# Designing an antibody Fv against Arabidopsis HUA2

A lone phenylalanine, with many arginines and lysines around it, marked a mostly helical site on ENHANCER OF AG-4 protein 2 (HUA2) from Arabidopsis thaliana. An antibody Fv was mutated against this site, with each design built on the running best. All structures and binding effects came from computation rather than measurement.

Target sequence, possibly one domain of HUA2: EAAISRDAFEGMLETLSRTRESIGRATRLAIDCAKYGLASEVVELLIRKLESESHFHRKVDLFFLVDSITQHSHSQKGIAGASYVPTVQAALPRLLGAAAPPGTGASDNRRKCLKVLKLWLERKVFPESLLRRYIDDIRASG

Starting design: VH: QVQLVESGGGLVKPGGSLRLSCAASGFTFSDYYMSWIRQAPGKGLEWVSYISSSGSTIYYADSVKGRFTISRDNAKSSLYLQMNSLRAEDTAVYYCARESLTDEYNPWSGYFDYWGQGTLVTVSS VL: DIQMTQSPSSLSASVGDRVTITCQASQDISNYLNWYQQKPGKAPKLLIYDASNLKTGVPSRFSGSGSGTDFTFTISGLQPEDIATYYCQQYDDRPLTFGGGTKVEIK

Predicted structure:
């Protein structure tokens, strides 16, 4: 059950695209994994996928999936999927470092990640001081 | 057929209050972010406020912050704008607008595929 | 706030003419720009989203291009029903802002 859910999620990441359908399916699989206590494993897989990904546009697709999971979790107080908010919060340095690296080739990545951080700030997904620090860090690296 | 119908506009003195309503039909109202956008006579468009599908996230333009309150009732498929401490510069046609959903995943959105006919608010002595 | 400078503020053209409207953003907004048409006495109508994507049902004579700070909206063969004011609008950052509008008239 747990291994089947994890394998399904991992397989979905290979074909992930920036469509509502693709990200929605991957999000549902991530929520299913959390039912088996696998939220930390899912986030670690996302980090590793982001870190190993060579194409900047694919990094954006993966980070938008992180956003989709995070937004879903934020709305699920007291449910197994709700465990993604603290798990993603702890992983933000690695997630952002991989998705929004410094350098001229990743300026679009940094812009898109910055917009996601501003949205999380507006929706109070994470502590304000934390998000403002990451926003400032990304602005400084560009 | 998507329809948005604003009501509640009228003439009001400076400092007064007015409550606008927008009745929605032809779509699942609770799935969509909604906005109020206004247009002063002979002028361009100004975004006023938006509210998320659940009502949990709200944003106001600085020009109205602290004076206007956006709300929604998903059971009644209705959007509202409570306007207090009205000023002459709030005189405008107020449009209710639905934010579009597209096939591409976009964590933020900000384009409006359907608008109501507008309701005129005139703030005058 | 992101300022949207739209030009010209008005124009007159003949039926069949090519009409071009420009919009300049005060900062890089990528392709997060939309074009709306507002006919006299009516609500605005979305024509083009994300700089160049024609909304379903909009005539193919309408088009848009650009990215970054400079954007162009074109009507390739002006028709009498295209009399309207056209607005650009960015959604890169809040508050959402519109250009000042371009009134298009037929000679």
């Amino acid at each position: 059950e747990a291994a089947i859910s994890r394998d399904a999620f991992e397989g979905m990441l290979e074909t992930l695209s920036r469509t509502r359908e693709s990200i929605g399916r991957a999000t549902r699989l991530a929520i299913d994994c959390a039912k088996y206590g696998l939220a930390s494993e899912v986030v670690e897989l996302l980090i590793r996928k982001l870190e190993s990904e060579s194409h900047f546009h694919r990094k954006v697709d993966l980070f938008f999936l992180v956003d989709s999971i995070t937004q879903h979790s934020h709305s699920q107080k007291g449910i197994a999927g709700a465990s993604y908010v603290p798990t993603v919060q702890a992983a933000l340095p690695r997630l952002l470092g991989a998705a929004a690296p410094p350098g001229t080739g990743a300026s679009d990545n940094r812009r898109k990640c910055l917009k996601v951080l501003k949205l999380w700030l507006e929706r109070k997904v994470f502590p304000e001081s934390l998000l403002r620090r990451y926003i400032d860090d990304i602005r400084a690296s560009g | 057929q998507v329809q948005l119908v604003e009501s509640g506009g009228g003439l009001v003195k400076p400092g007064g209050s007015l409550r606008l309503s927008c009745a929605a039909s032809g779509f699942t109202f609770s799935d969509y972010y909604m906005s109020w956008i206004r247009q002063a006579p002979g002028k361009g468009l100004e975004w006023v406020s938006y509210i998320s599908s659940s009502g949990s996230t709200i944003y106001y333009a600085d020009s109205v912050k602290g004076r206007f309150t956006i709300s929604r009732d998903n059971a009644k498929s209705s959007l509202y704008l409570q306007m207090n401490s009205l000023r002459a510069e709030d005189t405008a046609v107020y449009y209710c607008a639905r934010e579009s959903l597209t096939d591409e995943y976009n964590p933020w959105s900000g384009y409006f595929d359907y608008w109501g006919q507008g309701t005129l608010v005139t703030v005058s002595s | 706030d992101i300022q949207m400078t739209q030009s010209p503020s008005s124009l007159s053209a003949s039926v069949g003419d090519r009409v071009t409207i420009t919009c300049q953003a005060s900062q890089d907004i990528s392709n997060y720009l939309n074009w709306y048409q507002q006919k006299p006495g009516k609500a605005p109508k979305l024509l083009i989203y994300d700089a160049s994507n024609l909304k379903t049902g909009v005539p193919s004579r309408f088009s848009g291009s650009g990215s970054g700070t400079d954007f162009t909206f074109t009507i390739s063969g002006l028709q009498p029903e295209d009399i309207a004011t056209y607005y650009c609008q960015q959604y890169d950052d809040r508050p959402l802002t519109f250009g000042g509008g371009t009134k298009v008239e037929i000679k």

The prefixes H: and L: mark the antibody's heavy and light chains, and unprefixed residues belong to the target. Numbering is sequential along each chain and follows no antibody scheme.

## CDR-H3 and the neighboring loops

In the starting model, H:Y105, H:P107 and H:W108 gathered around F64. The light chain faced R111 and K115, and both chains met E122.

Design 1 changed L to Y at position H:101, T to D at H:102, P to N at H:107, Y to W at L:32 and R to N at L:94. H:L101 had grazed R20, H:T102 had made a backbone hydrogen bond to it, and H:P107 had rested on F64 and D67. L:Y32 had lain against K115, and L:R94 had formed a salt bridge with E122. In simulations of the complex, this variant bound far less favorably than the running best. It could not be placed reliably on the target, so no contact or single mutation could be blamed.

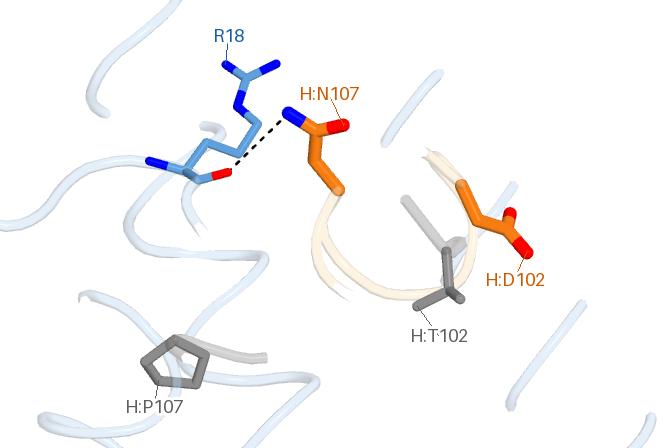
P to N at H:107 and T to D at H:102 near R18, with the old binder overlaid on the new pose, old side chains gray, new ones orange and target residues blue. Each close-up shows one of several predicted models, with close polar atoms joined by dashes; the text follows the consensus of the predictions, so the two can differ.

Design 2 changed D to V at position H:103, which had shared a backbone-to-backbone hydrogen bond with R20. The predicted outcome was no real change in binding. Valine kept that bond, probably because a main-chain contact asks little of the side chain.

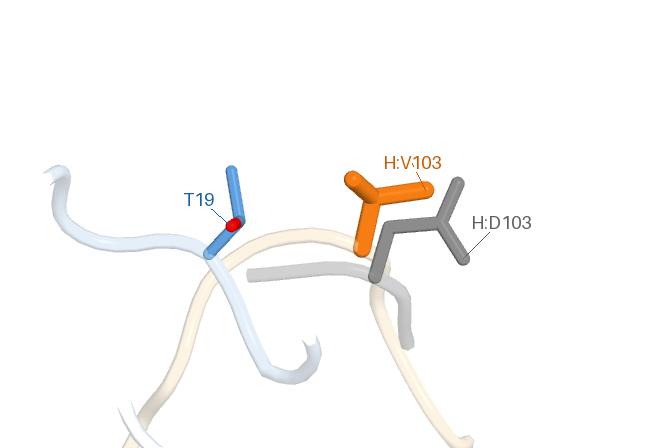
D to V at H:103, beside T19.

Design 3 changed S to R at position H:54, where the serine had no lasting contact with the target. The computed effect on binding was neutral, and the start remained the running best. Arginine found no partner either, which likely explained the result.

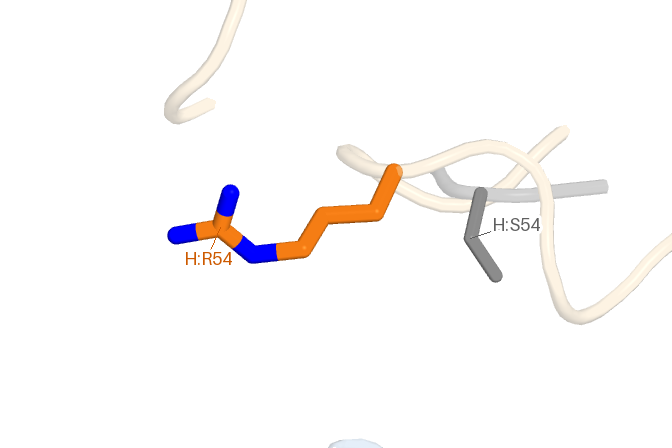
S to R at H:54, with no target residue close enough to draw.

## CDR-H2, the light chain and the F64 patch

Design 4 changed S to E at position H:56, T to Y at H:57, D to R at H:103, S to D at L:30 and D to Y at L:93. H:S56 had lacked a steady partner, H:T57 had leaned on R123, and H:D103 had bonded to the R20 backbone. L:S30 had touched R111, while L:D93 had only brushed K115 and K118. The predicted binding outlook was positive, and this became the running best.

H:Y57 lay against both R123 and H74 and hydrogen-bonded to the latter, while H:E56 grazed S75 and H:R103 kept the backbone bond. L:D30 formed a salt bridge with K112 but sat near the like-charged D108, and L:Y93 rested on K118. The longer reach of H:Y57 plausibly helped, although no mutation was isolated.

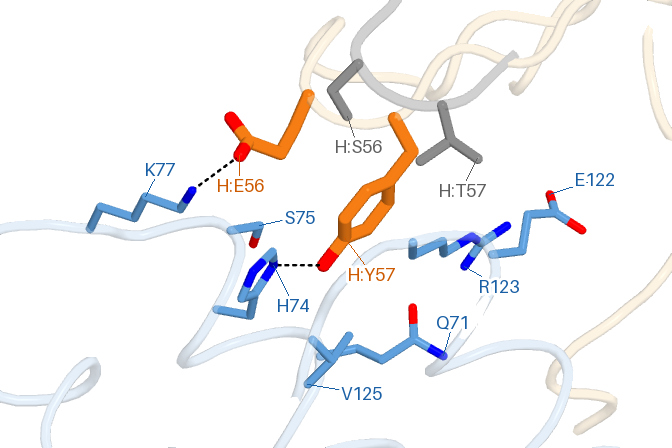
T to Y at H:57 and S to E at H:56, with H74, S75 and R123 among the target residues.

Design 5 changed E to S at position H:56, Y to W at H:57 and Y to D at L:93. The old residues had, respectively, grazed S75, spanned H74 and R123, and rested on K118. In simulations, the variant bound about as favorably as the running best, and it was not kept. H:W57 covered H74 and R123 without the hydrogen bond, while the other two made no steady contact. An aromatic face may therefore have mattered more than the hydroxyl.

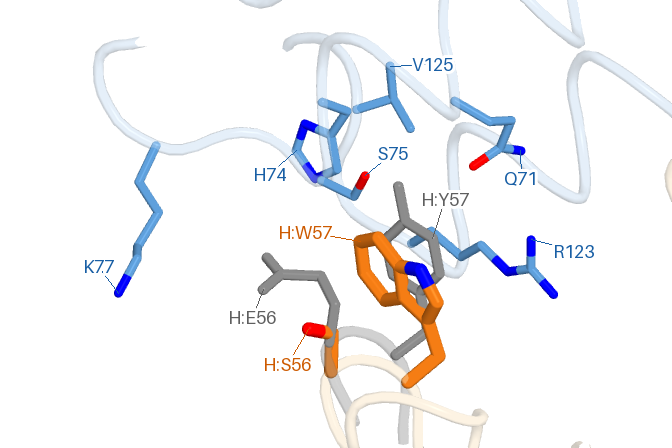
Y to W at H:57 and E to S at H:56, near H74, S75 and R123.

Design 6 changed Y to L at position H:57 and Y to E at L:93, replacing one ring against H74 and R123 and another against K118. The predicted outcome was a loss of binding. Leucine only skimmed R123, glutamate hardly reached K118, and L:R94 lost its salt bridge with E122. Since design 5 had tolerated an acid at L:93, the missing ring at H:57 was the likelier cause.

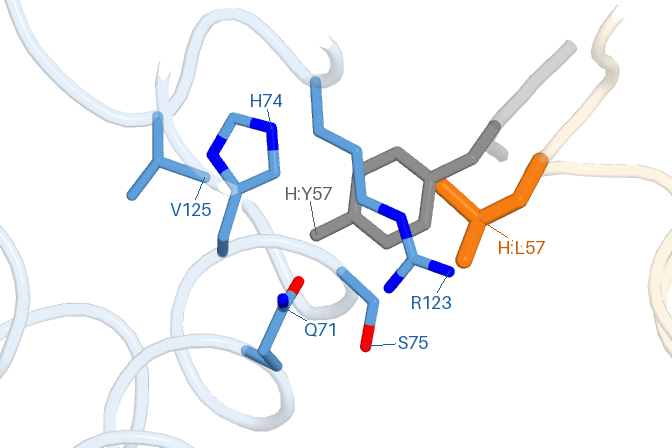
Y to L at H:57, near H74, S75 and R123.

Design 7 changed Y to R at position H:59, P to K at H:107, W to L at H:108 and Y to Q at L:32. H:Y59 had touched E122, and L:Y32 had touched K115. H:P107 and H:W108 had together covered F64, D67, K115 and V116. The computed effect on binding was strongly detrimental.

H:R59 gained a salt bridge with E122 and H:Q32 had no counterpart in the heavy chain, the new glutamine being L:Q32, which hydrogen-bonded to K115. H:K107 and H:L108 both met L119 but left F64 and V116. The new polar contacts probably could not repay the loss of hydrophobic cover, though the four mutations were not separated.

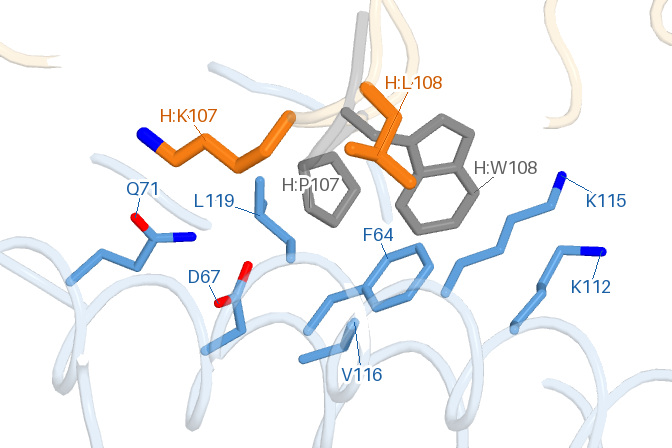
P to K at H:107 and W to L at H:108, near F64, K115, V116 and L119.

Design 8 changed S to H at position H:35, E to S at H:56, T to V at H:102 and Y to D at L:93. H:S35 had made no steady contact, H:E56 had grazed S75, H:T102 had bonded to R20 through its backbone, and L:Y93 had lain on K118. The modelled outlook for binding was positive, and this replaced design 4 as the running best.

H:S56 nestled against S75 and hydrogen-bonded to its backbone, and L:D93 formed a salt bridge with K118. H:V102 kept the R20 bond, and H:H35 stayed off the target. The same serine and aspartate had made no steady contacts in design 5, so their value seemed to depend on their surroundings.

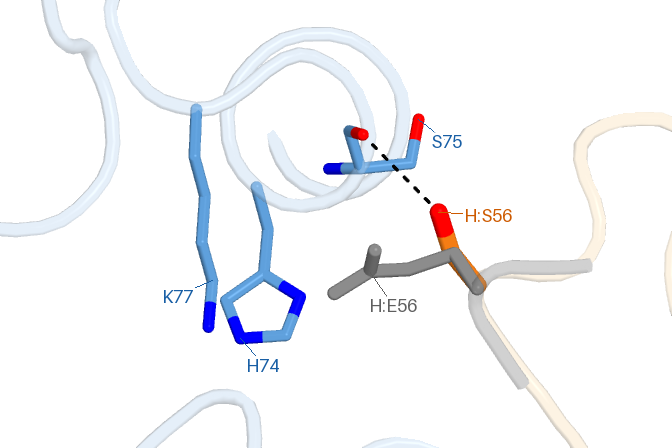
E to S at H:56, beside H74, S75 and K77.

## CDR-H3 beside R20

Design 9 changed V to E at position H:102 and R to N at H:103. Both old residues had held R20 through their backbones, and H:R103 had also touched T19. In simulations, the variant bound slightly less favorably than the running best. Those contacts all survived, so they did not explain the dip. Elsewhere, H:S56 loosened against S75 and H:P107 left D67.

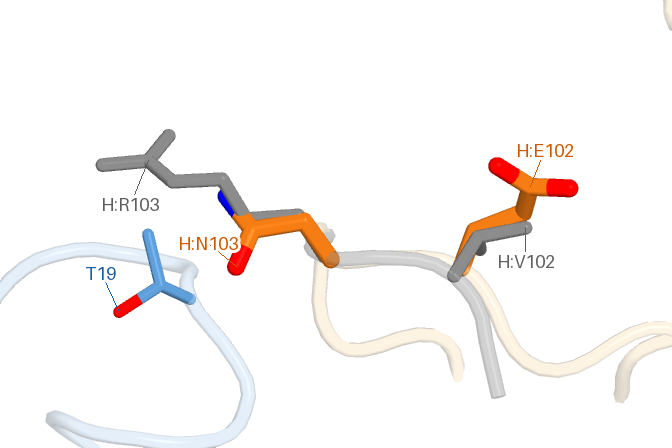
R to N at H:103 and V to E at H:102, beside T19.

Design 10 changed S to T at position H:100, where the serine had just reached R20. The predicted outcome was a slight loss of binding. Threonine made no steady contact, and H:Y33 lost its hydrogen bond and packing with R123. The added methyl group may have nudged neighboring loops in this background.

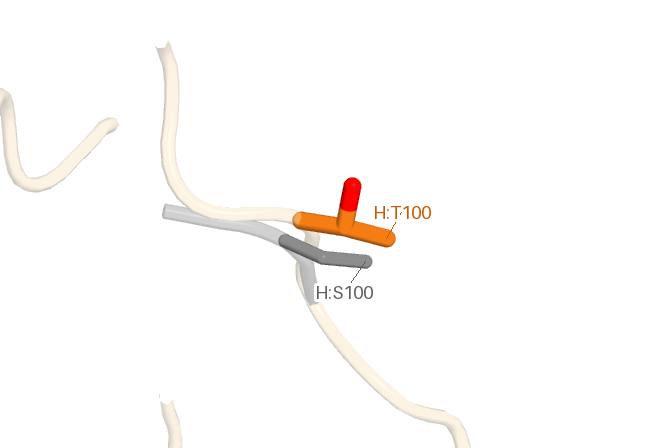
S to T at H:100, with no target residue within drawing range.

Design 11 changed S to T at position H:100 and S to A at H:109. Both serines had lightly touched R20. The computed effect on binding was favorable, and the pair was carried forward. Neither new residue held the target, while H:P107 moved from F64 to L119. Only the alanine distinguished this from design 10, so it made the difference here, perhaps by adjusting the loop's shape.

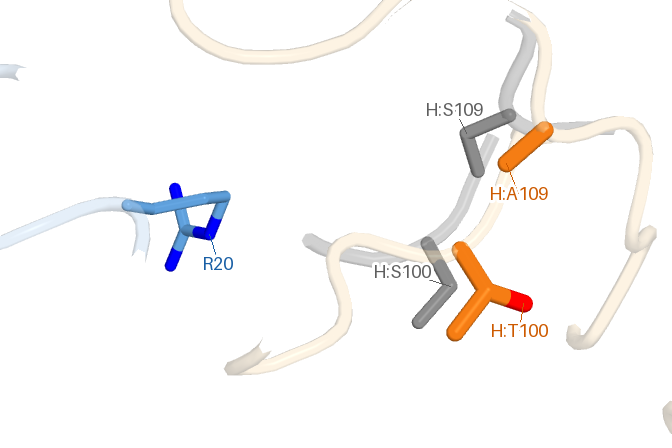
S to T at H:100 and S to A at H:109, near R20.

## The charged rim and the flanks of CDR-H3

Design 12 changed D to W at position L:92, which had held K115 by a salt bridge and a backbone hydrogen bond. The predicted binding outlook was negative. Tryptophan kept the backbone bond and lay against R111 and K115, but that added surface apparently did not replace the charge pair.

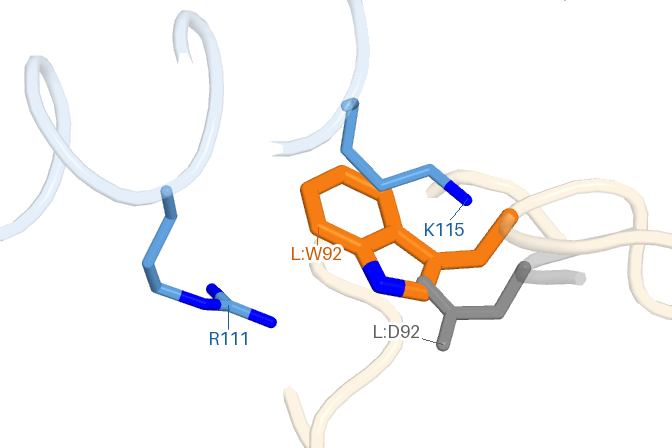
D to W at L:92, beside R111 and K115.

Design 13 changed D to E at positions H:31 and L:30. H:D31 had no steady partner, and L:D30 had by then paired with R111, still close to D108. In simulations, the variant bound about as favorably as the running best. H:E31 stayed free, and L:E30 kept both the salt bridge and the like-charged neighbor, presumably leaving a similar balance.

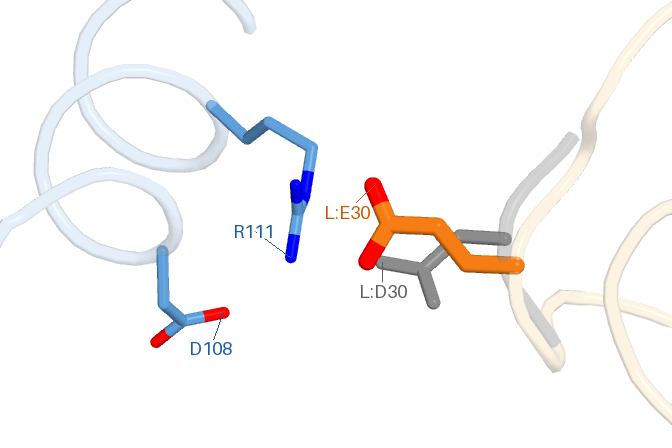
D to E at L:30, beside D108 and R111.

Design 14 changed D to Y at position H:31, which had been clear of the target, and V to T at H:102, whose backbone had bonded to R20. The predicted outcome was no real change in binding, so design 11 remained the running best. Tyrosine found no partner and threonine kept the bond, suggesting that neither side chain mattered much.

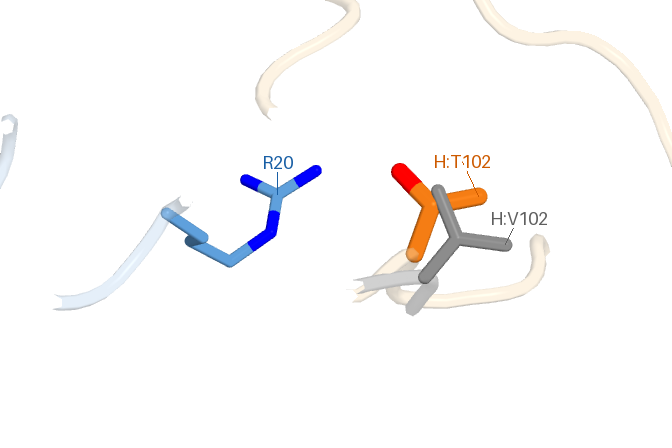
V to T at H:102, beside R20.

Design 15 changed V to T at position H:102 and D to Y at L:30. The valine had made the backbone bond to R20, and the aspartate had paired with R111 near D108. The computed effect on binding was slightly favorable, and this became the running best. H:T102 kept its bond, and L:Y30 rested on R111 without putting a negative charge beside D108. That relief may have outweighed the lost salt bridge, although the tyrosine was never tried alone.

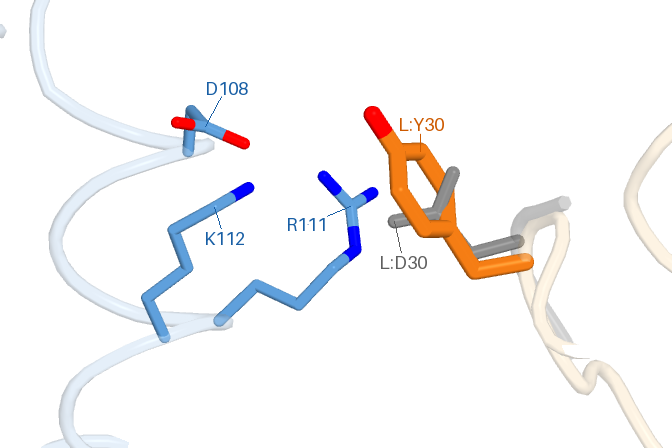
D to Y at L:30, near D108, R111 and K112.

Design 16 changed T to S at position H:100, where the threonine had no lasting target contact. The modelled outlook for binding was neutral, and threonine stayed. Serine made no steady contact either, which supported H:A109 as the useful part of design 11.

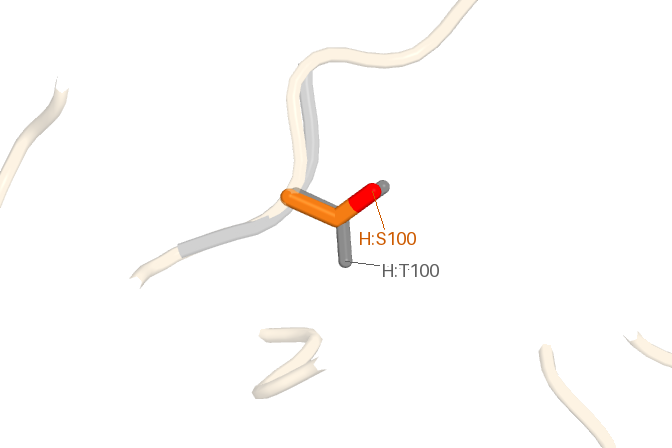
T to S at H:100, with no target residue near enough to show.

Design 17 changed E to D at position H:104 and R to K at L:94. The glutamate had lain against R18, and the arginine had formed a salt bridge with E122 close to the like-charged R123. In simulations, the variant bound about as favorably as the running best, and it was not kept. The shorter H:D104 only brushed R18, T19 and R20, while L:K94 preserved the salt bridge, suggesting that either positive side chain could serve.

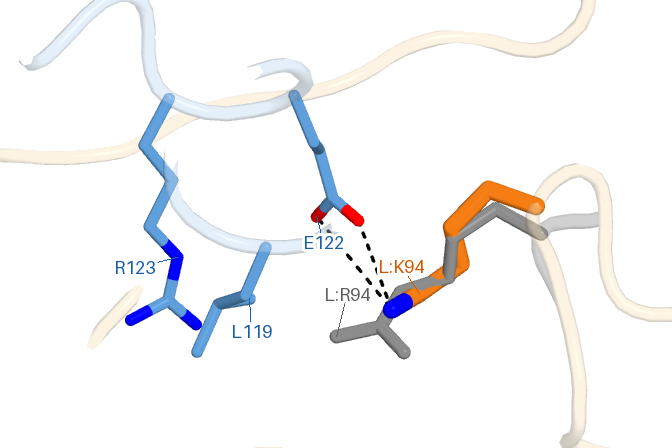
R to K at L:94, near L119, E122 and R123.

## The whole interface

Design 15 was the best overall, with a confidently modelled interface and far better predicted binding than the start. It carried S to H at position H:35, T to Y at H:57, S to T at H:100, D to R at H:103, S to A at H:109 and S to Y at L:30.

Final design: VH: QVQLVESGGGLVKPGGSLRLSCAASGFTFSDYYMHWIRQAPGKGLEWVSYISSSGSYIYYADSVKGRFTISRDNAKSSLYLQMNSLRAEDTAVYYCARETLTREYNPWAGYFDYWGQGTLVTVSS VL: DIQMTQSPSSLSASVGDRVTITCQASQDIYNYLNWYQQKPGKAPKLLIYDASNLKTGVPSRFSGSGSGTDFTFTISGLQPEDIATYYCQQYDDRPLTFGGGTKVEIK

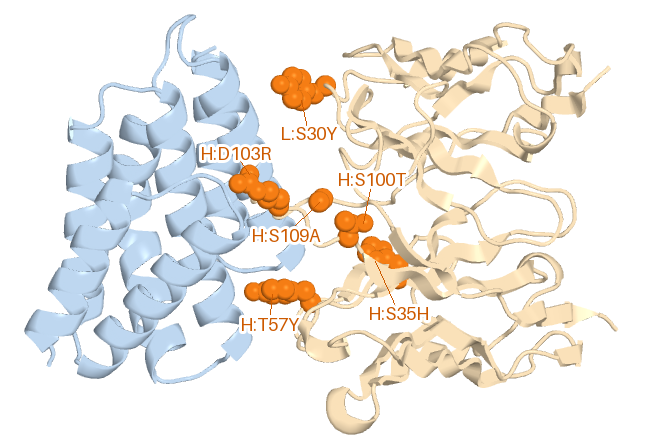
The final complex, with the target pale blue, the binder pale orange and side chains that differ from the start as orange spheres.

The predictions favored a ring-rich CDR-H3 over the hydrophobic center. H:Y105, which was never varied, reached R18, I23, F64, D67 and S68. H:W108 covered F64, K112 and K115, and H:P107 lay on L119. Alanine was preferred to serine at H:109, probably for indirect reasons. H:102 and H:103 held R20 through their backbones and accepted several side chains.

Around that center, the models favored an aromatic residue at H:57 against H74 and R123, aspartate at L:92 for K115, and arginine or lysine at L:94 for E122. Tyrosine at L:30 appeared to suit R111 modestly. In the best design, H:Y33, H:Y50 and H:Y59 also lined E122 and R123, H:S56 met S75, L:Y32 met K115, and L:D93 paired with K118.

The predictions argued against trading the L:92 charge for bulk and, less certainly, against leucine at H:57. Both of the largest predicted losses replaced H:P107 and L:Y32 among other residues, so that proline and tyrosine were safest left in place.